A binder that lies against the strands of a folded protein has a chemical problem to solve: it must cover exposed hydrocarbon side chains closely, without crowding them, while satisfying the polar groups around them. The target here is proteasome assembly chaperone 3 from Sphaeropleales, possibly a single domain of it, and the binder is a helical miniprotein of 63 residues.

Target sequence: MSTASSSIPAGFPVAVKSVAVDIDGLATDIIINTYLDAIVLIASQLGTMGTIIQAKQDATFEGKTTFSTSVLVGKRDEPLLTVAARQLVEHANSKGITKPLLCCLAFKEHTLETVKQLLAVVKEQQLL

Starting binder sequence: QEEREYRRAIREYRREIRELRQLPGDPEIRAEAERLIRELEEAVRALEILIEAARQFRARRAQ

Modelled complex:
């Protein structure tokens, strides 16, 4: 029997990154938990996990890469949150990340500026 | 609490998976059911990860 050794339990993150920043003048926690089979990104101004959007790369067909998003938890139709998750997974993919991204977004207000500042922080702090 | 909400969603998705597995054996129906089952299993796995992530988020804030 040959089994590759793993030092990382399936139920725990393999890496954690976090920053605290202001987005639209509000204290915002951004936390990246990397797991063996997924990445969880939390961006929270409310102290909760917020709306959960899974963003993932679709199976490549004829050399074209596309991305899909789905709301796993959340009652509101919030198209700007879906836009944020899509931009985040596209950014992650540009860095070679192919794991699904679970975006946990809890902002006081959902505006284009919020989405822009979130993406800027993720890029500037190299969180993905 | 968020963990309770995530566990409820998992139970609902697992119920849907069981129902899809009981559909008739017609090839087109089976193929679509298997595709949907895979999507639901991915959602269940994501929610299981989120339960752990929520625990860590709460613990971080309790410091």
């Amino acid at each position: 029997m040959s089994t590759a050794s793993s030092s990382i339990p399936a139920g725990f993150p393999v890496a954690v990154k976090s920053v605290a920043v202001d987005i639209d003048g509000l204290a915002t926690d951004i936390i990246i938990n990397t797991y063996l089979d997924a990445i969880v990104l939390i961006a929270s101004q409310l102290g909760t996990m917020g709306t959960i959007i899974q963003a993932k790369q679709d199976a490549t067909f004829e050399g074209k890469t596309t991305f899909s998003t789905s709301v796993l938890v959340g009652k509101r139709d919030e198209p700007l949150l879906t836009v944020a998750a899509r931009q985040l997974v596209e950014h992650a993919n540009s860095k070679g990340i192919t794991k699904p991204l679970l975006c946990c977004l809890a902002f006081k207000e959902h505006t284009l500026e919020t989405v822009k500042q979130l993406l800027a922080v993720v890029k500037e702090q190299q969180l993905l | 609490q968020e963990e309770r909400e995530y566990r409820r969603a998992i139970r609902e998705y697992r119920r849907e998976i069981r129902e899809l597995r009981q559909l008739p054996g017609d090839p087109e129906i089976r193929a679509e059911a298997e595709r949907l089952i895979r999507e639901l299993e991915e959602a269940v796995r994501a929610l299981e990860i989120l339960i752990e992530a929520a625990r860590q988020f709460r613990a971080r804030r309790a410091q």

All structures and effects on binding are computed estimates, and none has been tested by experiment. Each variant is built on the best design so far, called the incumbent, and compared with it. The binder's second helix supplies most of the starting contacts, with the beginning of the first helix supplying the rest.

The first variant is Glu5→Pro/Arg45→Glu. The binder's Glu5 rests against target Val73, and its Arg45 forms a salt bridge with target Asp37. With these edits applied, predicted binding is reduced. Pro5 only grazes Val73, Glu45 finds no lasting partner, and binder Ala53 and Gln56 lose their contacts. Proline may disturb the first helix, and glutamate may be repelled by Asp37, but the two effects cannot be separated.

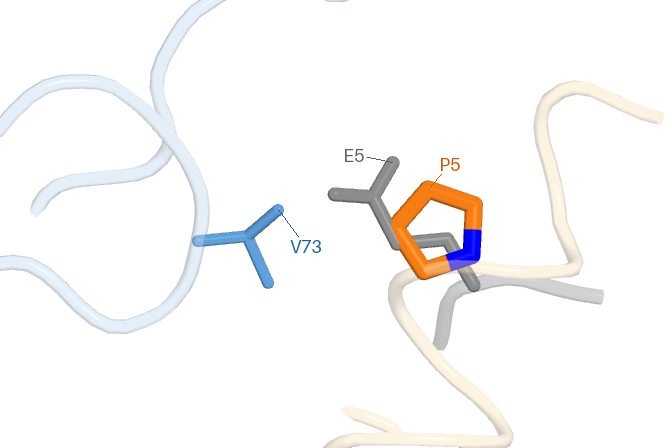
Glu5→Pro beside target Val73, with the old side chain in gray, the new one in orange and the target in blue. Only one of the repeated predictions is pictured each time, with dashes for its possible hydrogen bonds; the text goes by what most predictions agree on, which may be fewer bonds.

Phe57→Lys replaces a ring on the second helix that lies among target Ile31, Ile42, Ser44, Gly47, Thr48 and Met49. The computed verdict is binding greatly weakened relative to the incumbent. No reliable bound arrangement emerges. A flexible, charged chain is presumably a poor substitute for a flat ring in this largely nonpolar pocket.

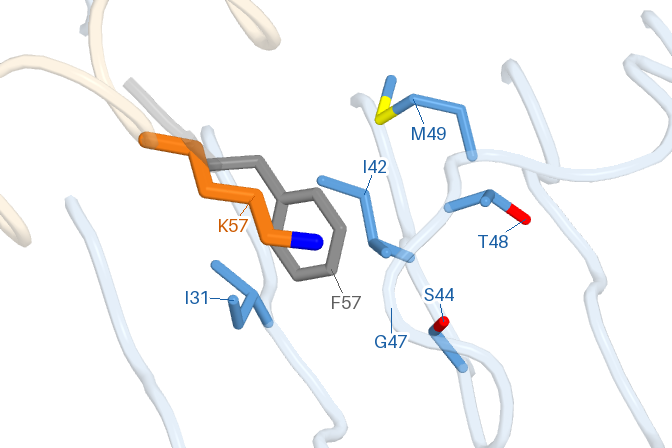
Phe57→Lys, laid onto the incumbent's pose, with target Ile31, Ile42, Ser44, Gly47, Thr48 and Met49.

Arg45→Phe/Leu50→Glu alters the partner of target Asp37 and a leucine that sits against target Ile52 and Leu102. This variant is predicted to bind worse. Phe45 touches Asp37 but cannot pair with its charge, while Glu50 retains the leucine's neighbors. Either the missing salt bridge or the cost of placing a carboxylate among hydrocarbons could be responsible.

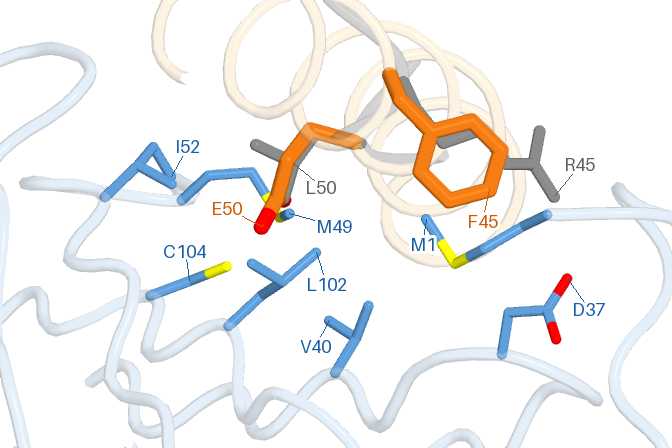
Arg45→Phe/Leu50→Glu, with target residues including Asp37, Ile52 and Leu102.

In Ile29→Ala/Leu50→Glu/Arg61→Ala, the same leucine changes along with Ile29, which makes no stable target contact, and Arg61, which leans on target Gly47. With all three applied, binding is expected to fall. Ala61 loses Gly47, binder Glu2 loses target Thr48, and Glu50 again lies against Ile52 and Leu102. Two setbacks sharing Glu50 suggest that charge is unwelcome there, although neither isolates it.

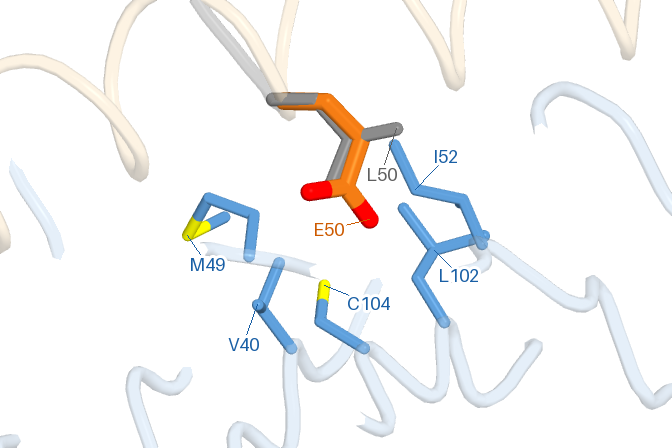
Leu50→Glu among target Val40, Met49, Ile52, Leu102 and Cys104.

Tyr13→Trp/Phe57→Thr enlarges a residue that just brushes target Leu72 and shrinks the ring that lies by target Ile31, Ile42 and Met49. The prediction is much weaker binding than the incumbent's, and the complex cannot be placed with confidence. Threonine is probably too short to fill the pocket. That reading agrees with the lysine result, though Trp13 may contribute.

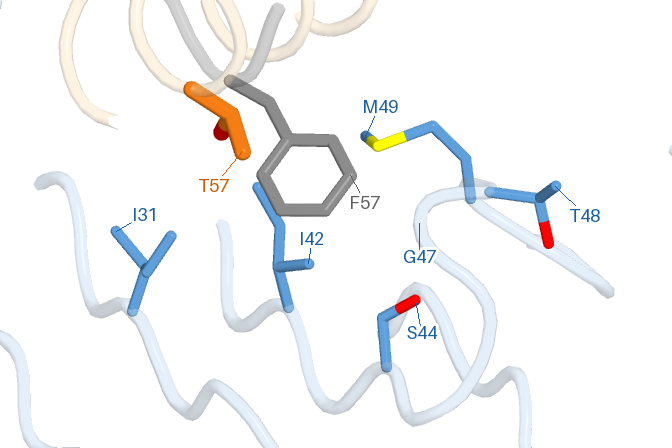
Phe57→Thr with target Ile31, Ile42, Ser44, Gly47, Thr48 and Met49.

Glu2→Lys/Leu47→His involves both helices. Glu2 lies against target Thr48 and Met49 and hydrogen-bonds to the Met49 backbone, whereas Leu47 scarcely reaches target Val73. The variant binds far worse, by computation. Lys2 moves over to Val73, binder Glu5 loses that contact, and His47 meets target Leu72. Lysine cannot accept a hydrogen bond as glutamate does, which may loosen the first helix, but the histidine's share is unknown.

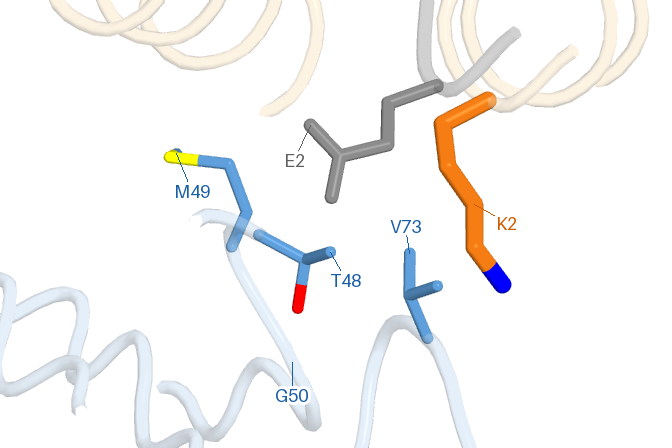
Glu2→Lys near target Thr48, Met49, Gly50 and Val73.

Tyr6→Trp enlarges a ring on the first helix that covers target Ile52 and Val73. With this edit applied, modeled binding is reduced. Trp6 keeps Val73 but trades Ile52 for Met49. Binder Glu2 gains a hydrogen bond to the target's Gly50 backbone, and Leu47 reaches Leu72, while Phe57 loses Thr48. The larger ring seems to shift how the helices sit, with no net benefit.

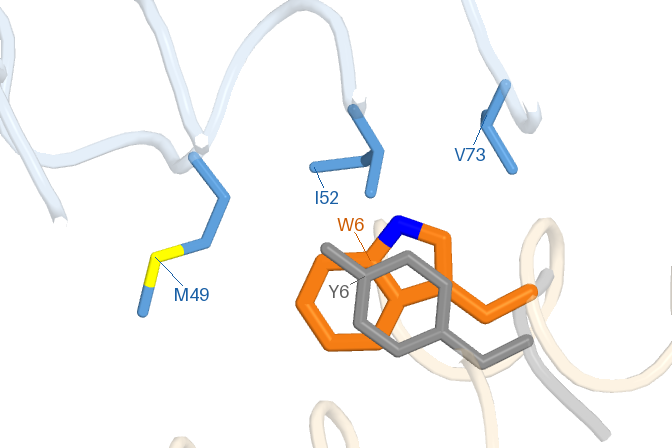
Tyr6→Trp beside target Met49, Ile52 and Val73.

Glu52→Gln removes the charge from a binder side chain that rests on Gly11 in a target loop. Predicted binding is essentially unchanged, so the incumbent stays. Gln52 makes only glancing contact with target Gly11 and Tyr35. At this side-chain length, the charge appears to contribute little.

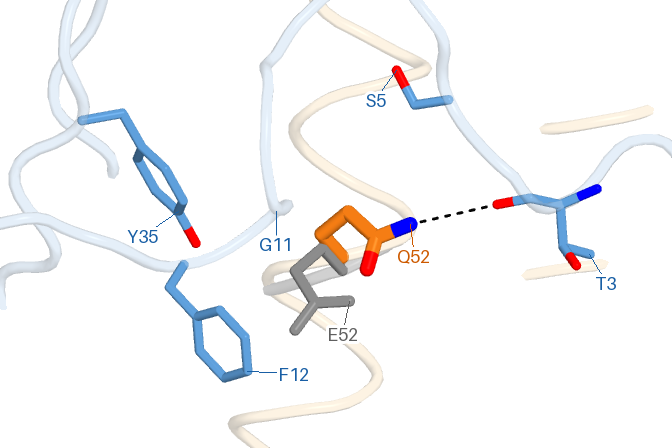
Glu52→Gln with nearby target residues, including Gly11, Phe12 and Tyr35.

Glu2→Gln/Glu42→Asp/Ala54→Met changes the glutamate that holds target Thr48 and Met49, a glutamate paired with target Lys56, and an alanine touching Met49. This variant is expected to bind far worse. Yet Gln2 keeps the backbone hydrogen bond, Asp42 keeps the salt bridge, and Met54 still touches Met49; only the Thr48 contact goes. Crowding by the methionine is conceivable, but the contacts do not explain so large a drop.

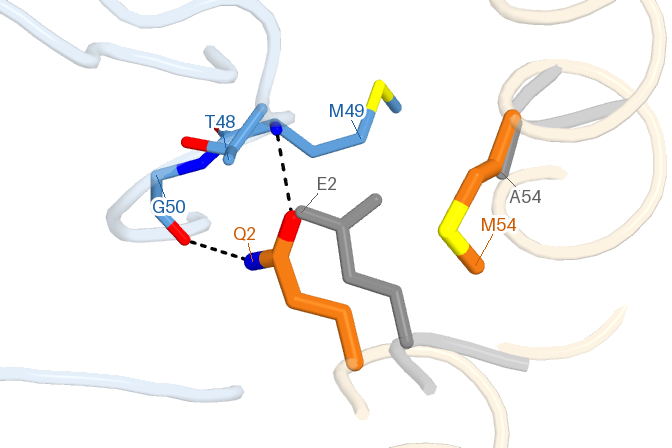
Glu2→Gln/Ala54→Met around target Thr48, Met49 and Gly50.

Glu2→Ser/Ile49→Leu/Arg60→Lys edits Glu2 again, together with an isoleucine that spans target Tyr35 and Leu102 and an arginine that lies on target Ile31. With these applied, predicted binding declines. Ser2 and Lys60 have no persistent contacts, and Leu49 retains only Tyr35. Binder Leu50, Ala53 and Gln56 also lose contact with target Leu102, Val40 and Pro13, respectively. Even conservative replacements can apparently loosen a long stretch of interface when combined.

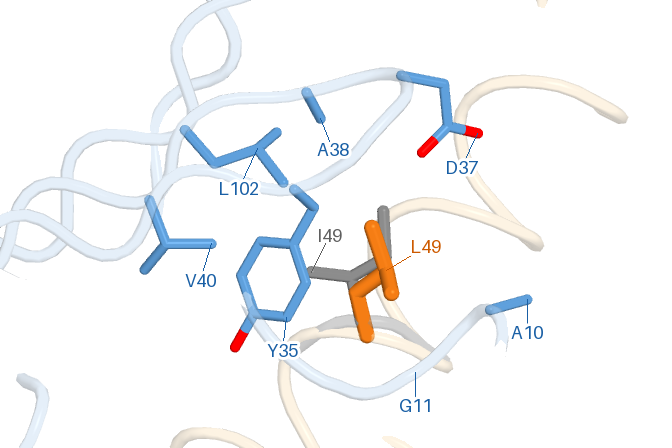
Ile49→Leu with target residues including Tyr35, Val40 and Leu102.

Ala46→Val/Arg61→Ala adds bulk where alanine meets target Leu102 and removes the arginine next to target Gly47. The computed result is a sharp weakening relative to the incumbent. Val46 touches both Leu72 and Leu102, but Ala61 is out of contact, and binder Glu5, Tyr6 and Leu50 lose Val73, Ile52 and Leu102, respectively. Valine may prop the binder off the surface. The earlier variant containing Ala61 suffers less, which supports this reading without proving it.

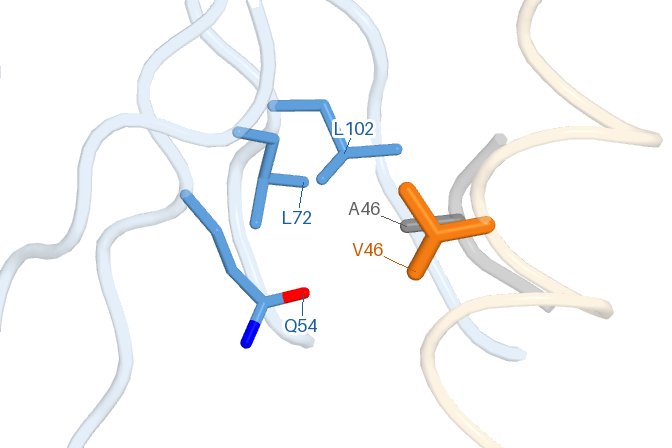
Ala46→Val beside target Gln54, Leu72 and Leu102.

Glu52→Asp/Phe57→Tyr shortens the acid at target Gly11 and adds a hydroxyl to the ring in the pocket by Ile31, Ile42 and Met49. The variant is predicted to bind better and becomes the incumbent. Asp52 lies against target Tyr35 and hydrogen-bonds to it. Tyr57 preserves the ring's contacts and adds hydrogen bonds to target Asp29 and Ser44. These gains seem to outweigh contacts lost by binder Glu5, Tyr6 and Gln56, though neither edit can be credited alone.

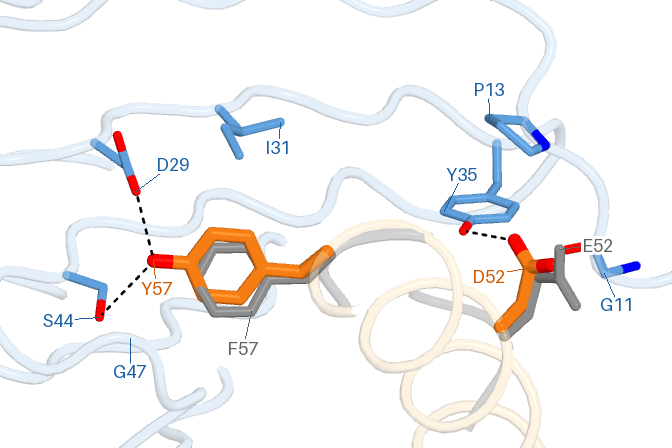
Glu52→Asp/Phe57→Tyr with target residues including Asp29, Ile31, Tyr35 and Ser44.

Tyr57→Arg replaces the ring that now fills the pocket and bonds to target Asp29 and Ser44. With this edit applied, predicted binding is greatly reduced, and no dependable pose is found. Arginine could in principle pair with Asp29, but that evidently does not compensate. Taken with lysine and threonine, the result suggests that the pocket needs an aromatic ring.

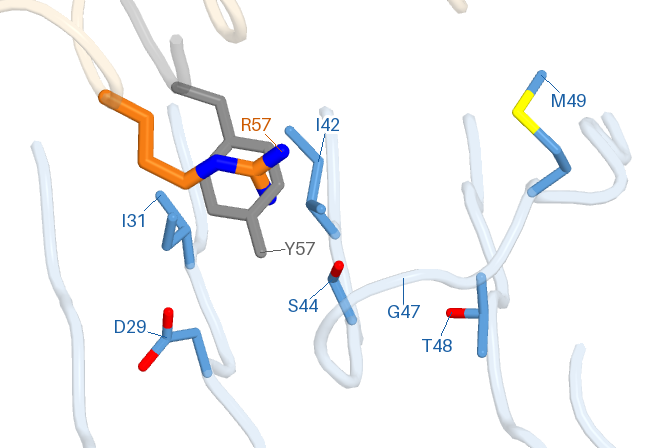
Tyr57→Arg with target Asp29, Ile31, Ile42, Ser44, Gly47, Thr48 and Met49.

Glu42→Phe exchanges the salt-bridge partner of target Lys56 for a nonpolar ring. Computed binding is about level with the incumbent's, and the edit is not kept. Phe42 merely skims target Gln54. The salt bridge thus seems to be worth little, perhaps because water solvates the separated charges nearly as well.

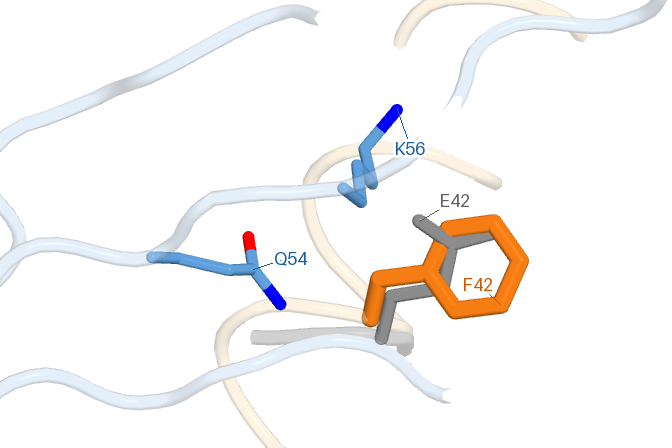
Glu42→Phe near target Gln54 and Lys56.

Ala9→Glu lengthens a residue on the first helix that has no regular contact with the target. The variant is expected to bind better, and Glu9 is carried forward. It touches target Leu72 and Val73 only lightly, which hardly explains the gain. Pairing with nearby binder arginines might stabilize the helix, but that is conjecture.

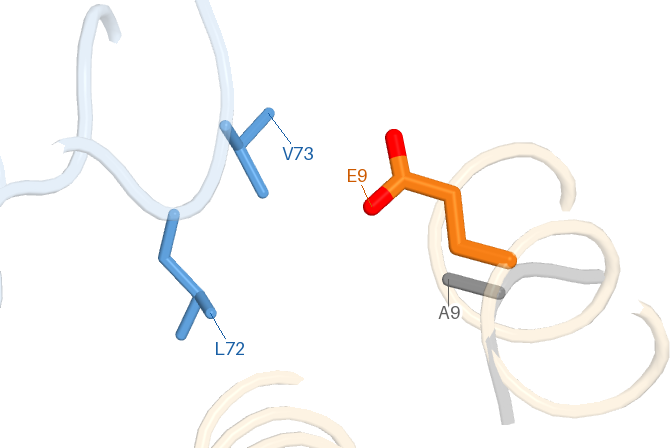
Ala9→Glu beside target Leu72 and Val73.

Leu50→Phe/Asp52→Glu enlarges the leucine against target Ile52 and Leu102 and lengthens the acid bonded to target Tyr35. With both applied, modeled binding falls steeply. Phe50 reaches target Val40, Ile42, Met49, Ile52 and Cys104, and the first helix gains contacts. However, Glu52 loses the Tyr35 hydrogen bond, and binder Tyr57 and Arg60 lose theirs to target Ser44 and Ser18. The ring may wedge the second helix away from its polar partners, although the longer acid could also be responsible.

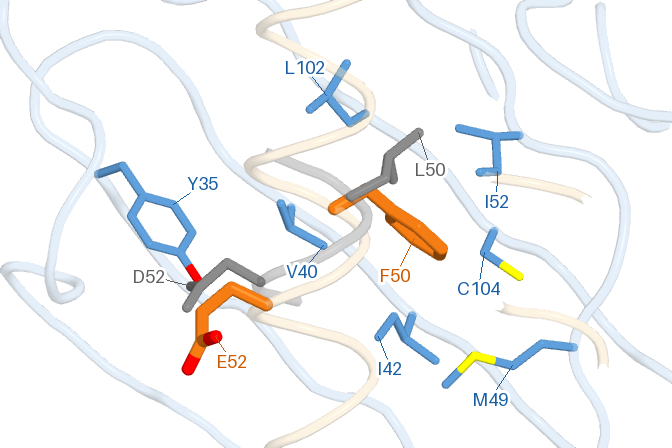
Leu50→Phe/Asp52→Glu with target residues including Tyr35, Val40, Ile42, Met49, Ile52 and Cys104.

Tyr13→Asn/Ala46→Gly/Leu50→Ile changes a tyrosine that has no consistent target contact in the incumbent, the alanine on target Leu102, and the leucine on target Ile52 and Leu102. Predicted binding improves, and all three edits are kept. Asn13 stays clear of the target, and Gly46 only brushes Gln54 and Leu102. Ile50 adds Val40 and Met49 to the leucine's contacts, while binder Glu5 regains Val73 and Tyr6 meets Met49. Glycine may let the helix settle closer as isoleucine fills the surface better, but their separate contributions are unresolved.

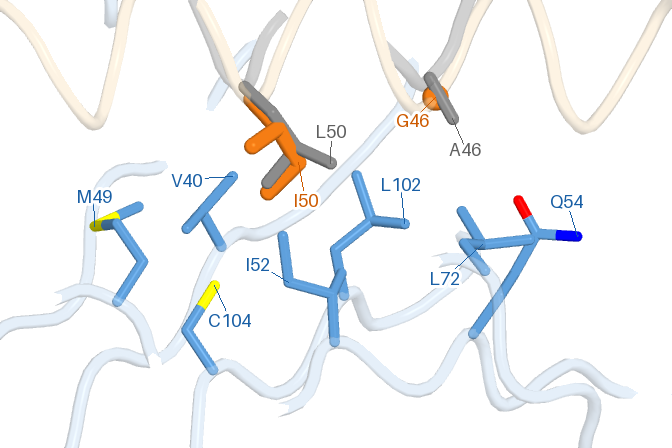
Ala46→Gly/Leu50→Ile with target residues including Val40, Met49, Ile52, Gln54 and Leu102.

This variant is the best design overall. It carries Ala9→Glu/Tyr13→Asn/Ala46→Gly/Leu50→Ile/Glu52→Asp/Phe57→Tyr, has a confidently modeled interface, and is predicted to bind far better than the starting design.

Final binder sequence: QEEREYRREIRENRREIRELRQLPGDPEIRAEAERLIRELEEAVRGLEIIIDAARQYRARRAQ

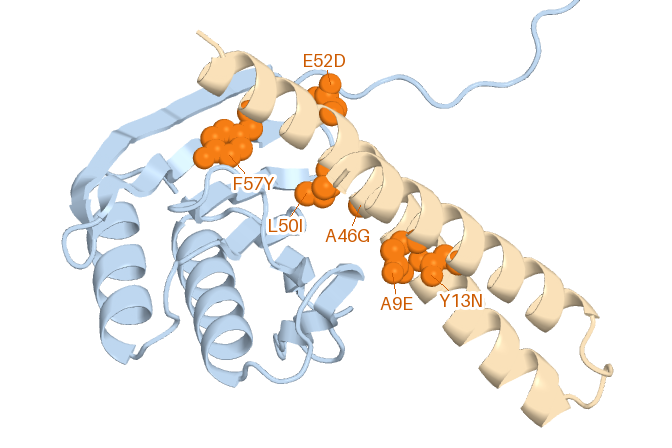
The final complex, with the target in pale blue, the binder in pale orange and side chains that differ from the start as orange spheres.

Against this target, the predictions most clearly favor an aromatic ring at binder position 57, in the pocket formed by target Ile31, Ile42, Ser44, Gly47 and Met49. Tyrosine suits it and also hydrogen-bonds to target Asp29, which pairs with binder Arg61 in the final model. Along the same helix, the favored pattern is a very small residue at 46, isoleucines at 49 and 50 over the nonpolar surface around target Leu102, alanines at 53 and 54, and a short acid at 52 bonded to target Tyr35. These preferences rest on combined edits and are less certain.

On the first helix, the predictions favor Glu2 at the target's Met49 backbone, tyrosine over tryptophan at 6, and glutamate over alanine at 9. The salt bridge from binder Arg45 to target Asp37 seems worth retaining, whereas that from Glu42 to target Lys56 appears dispensable. They argue against replacing the ring at 57 with a charged or short side chain and, more tentatively, against charge or a ring at 50 and added bulk at 46 or 54.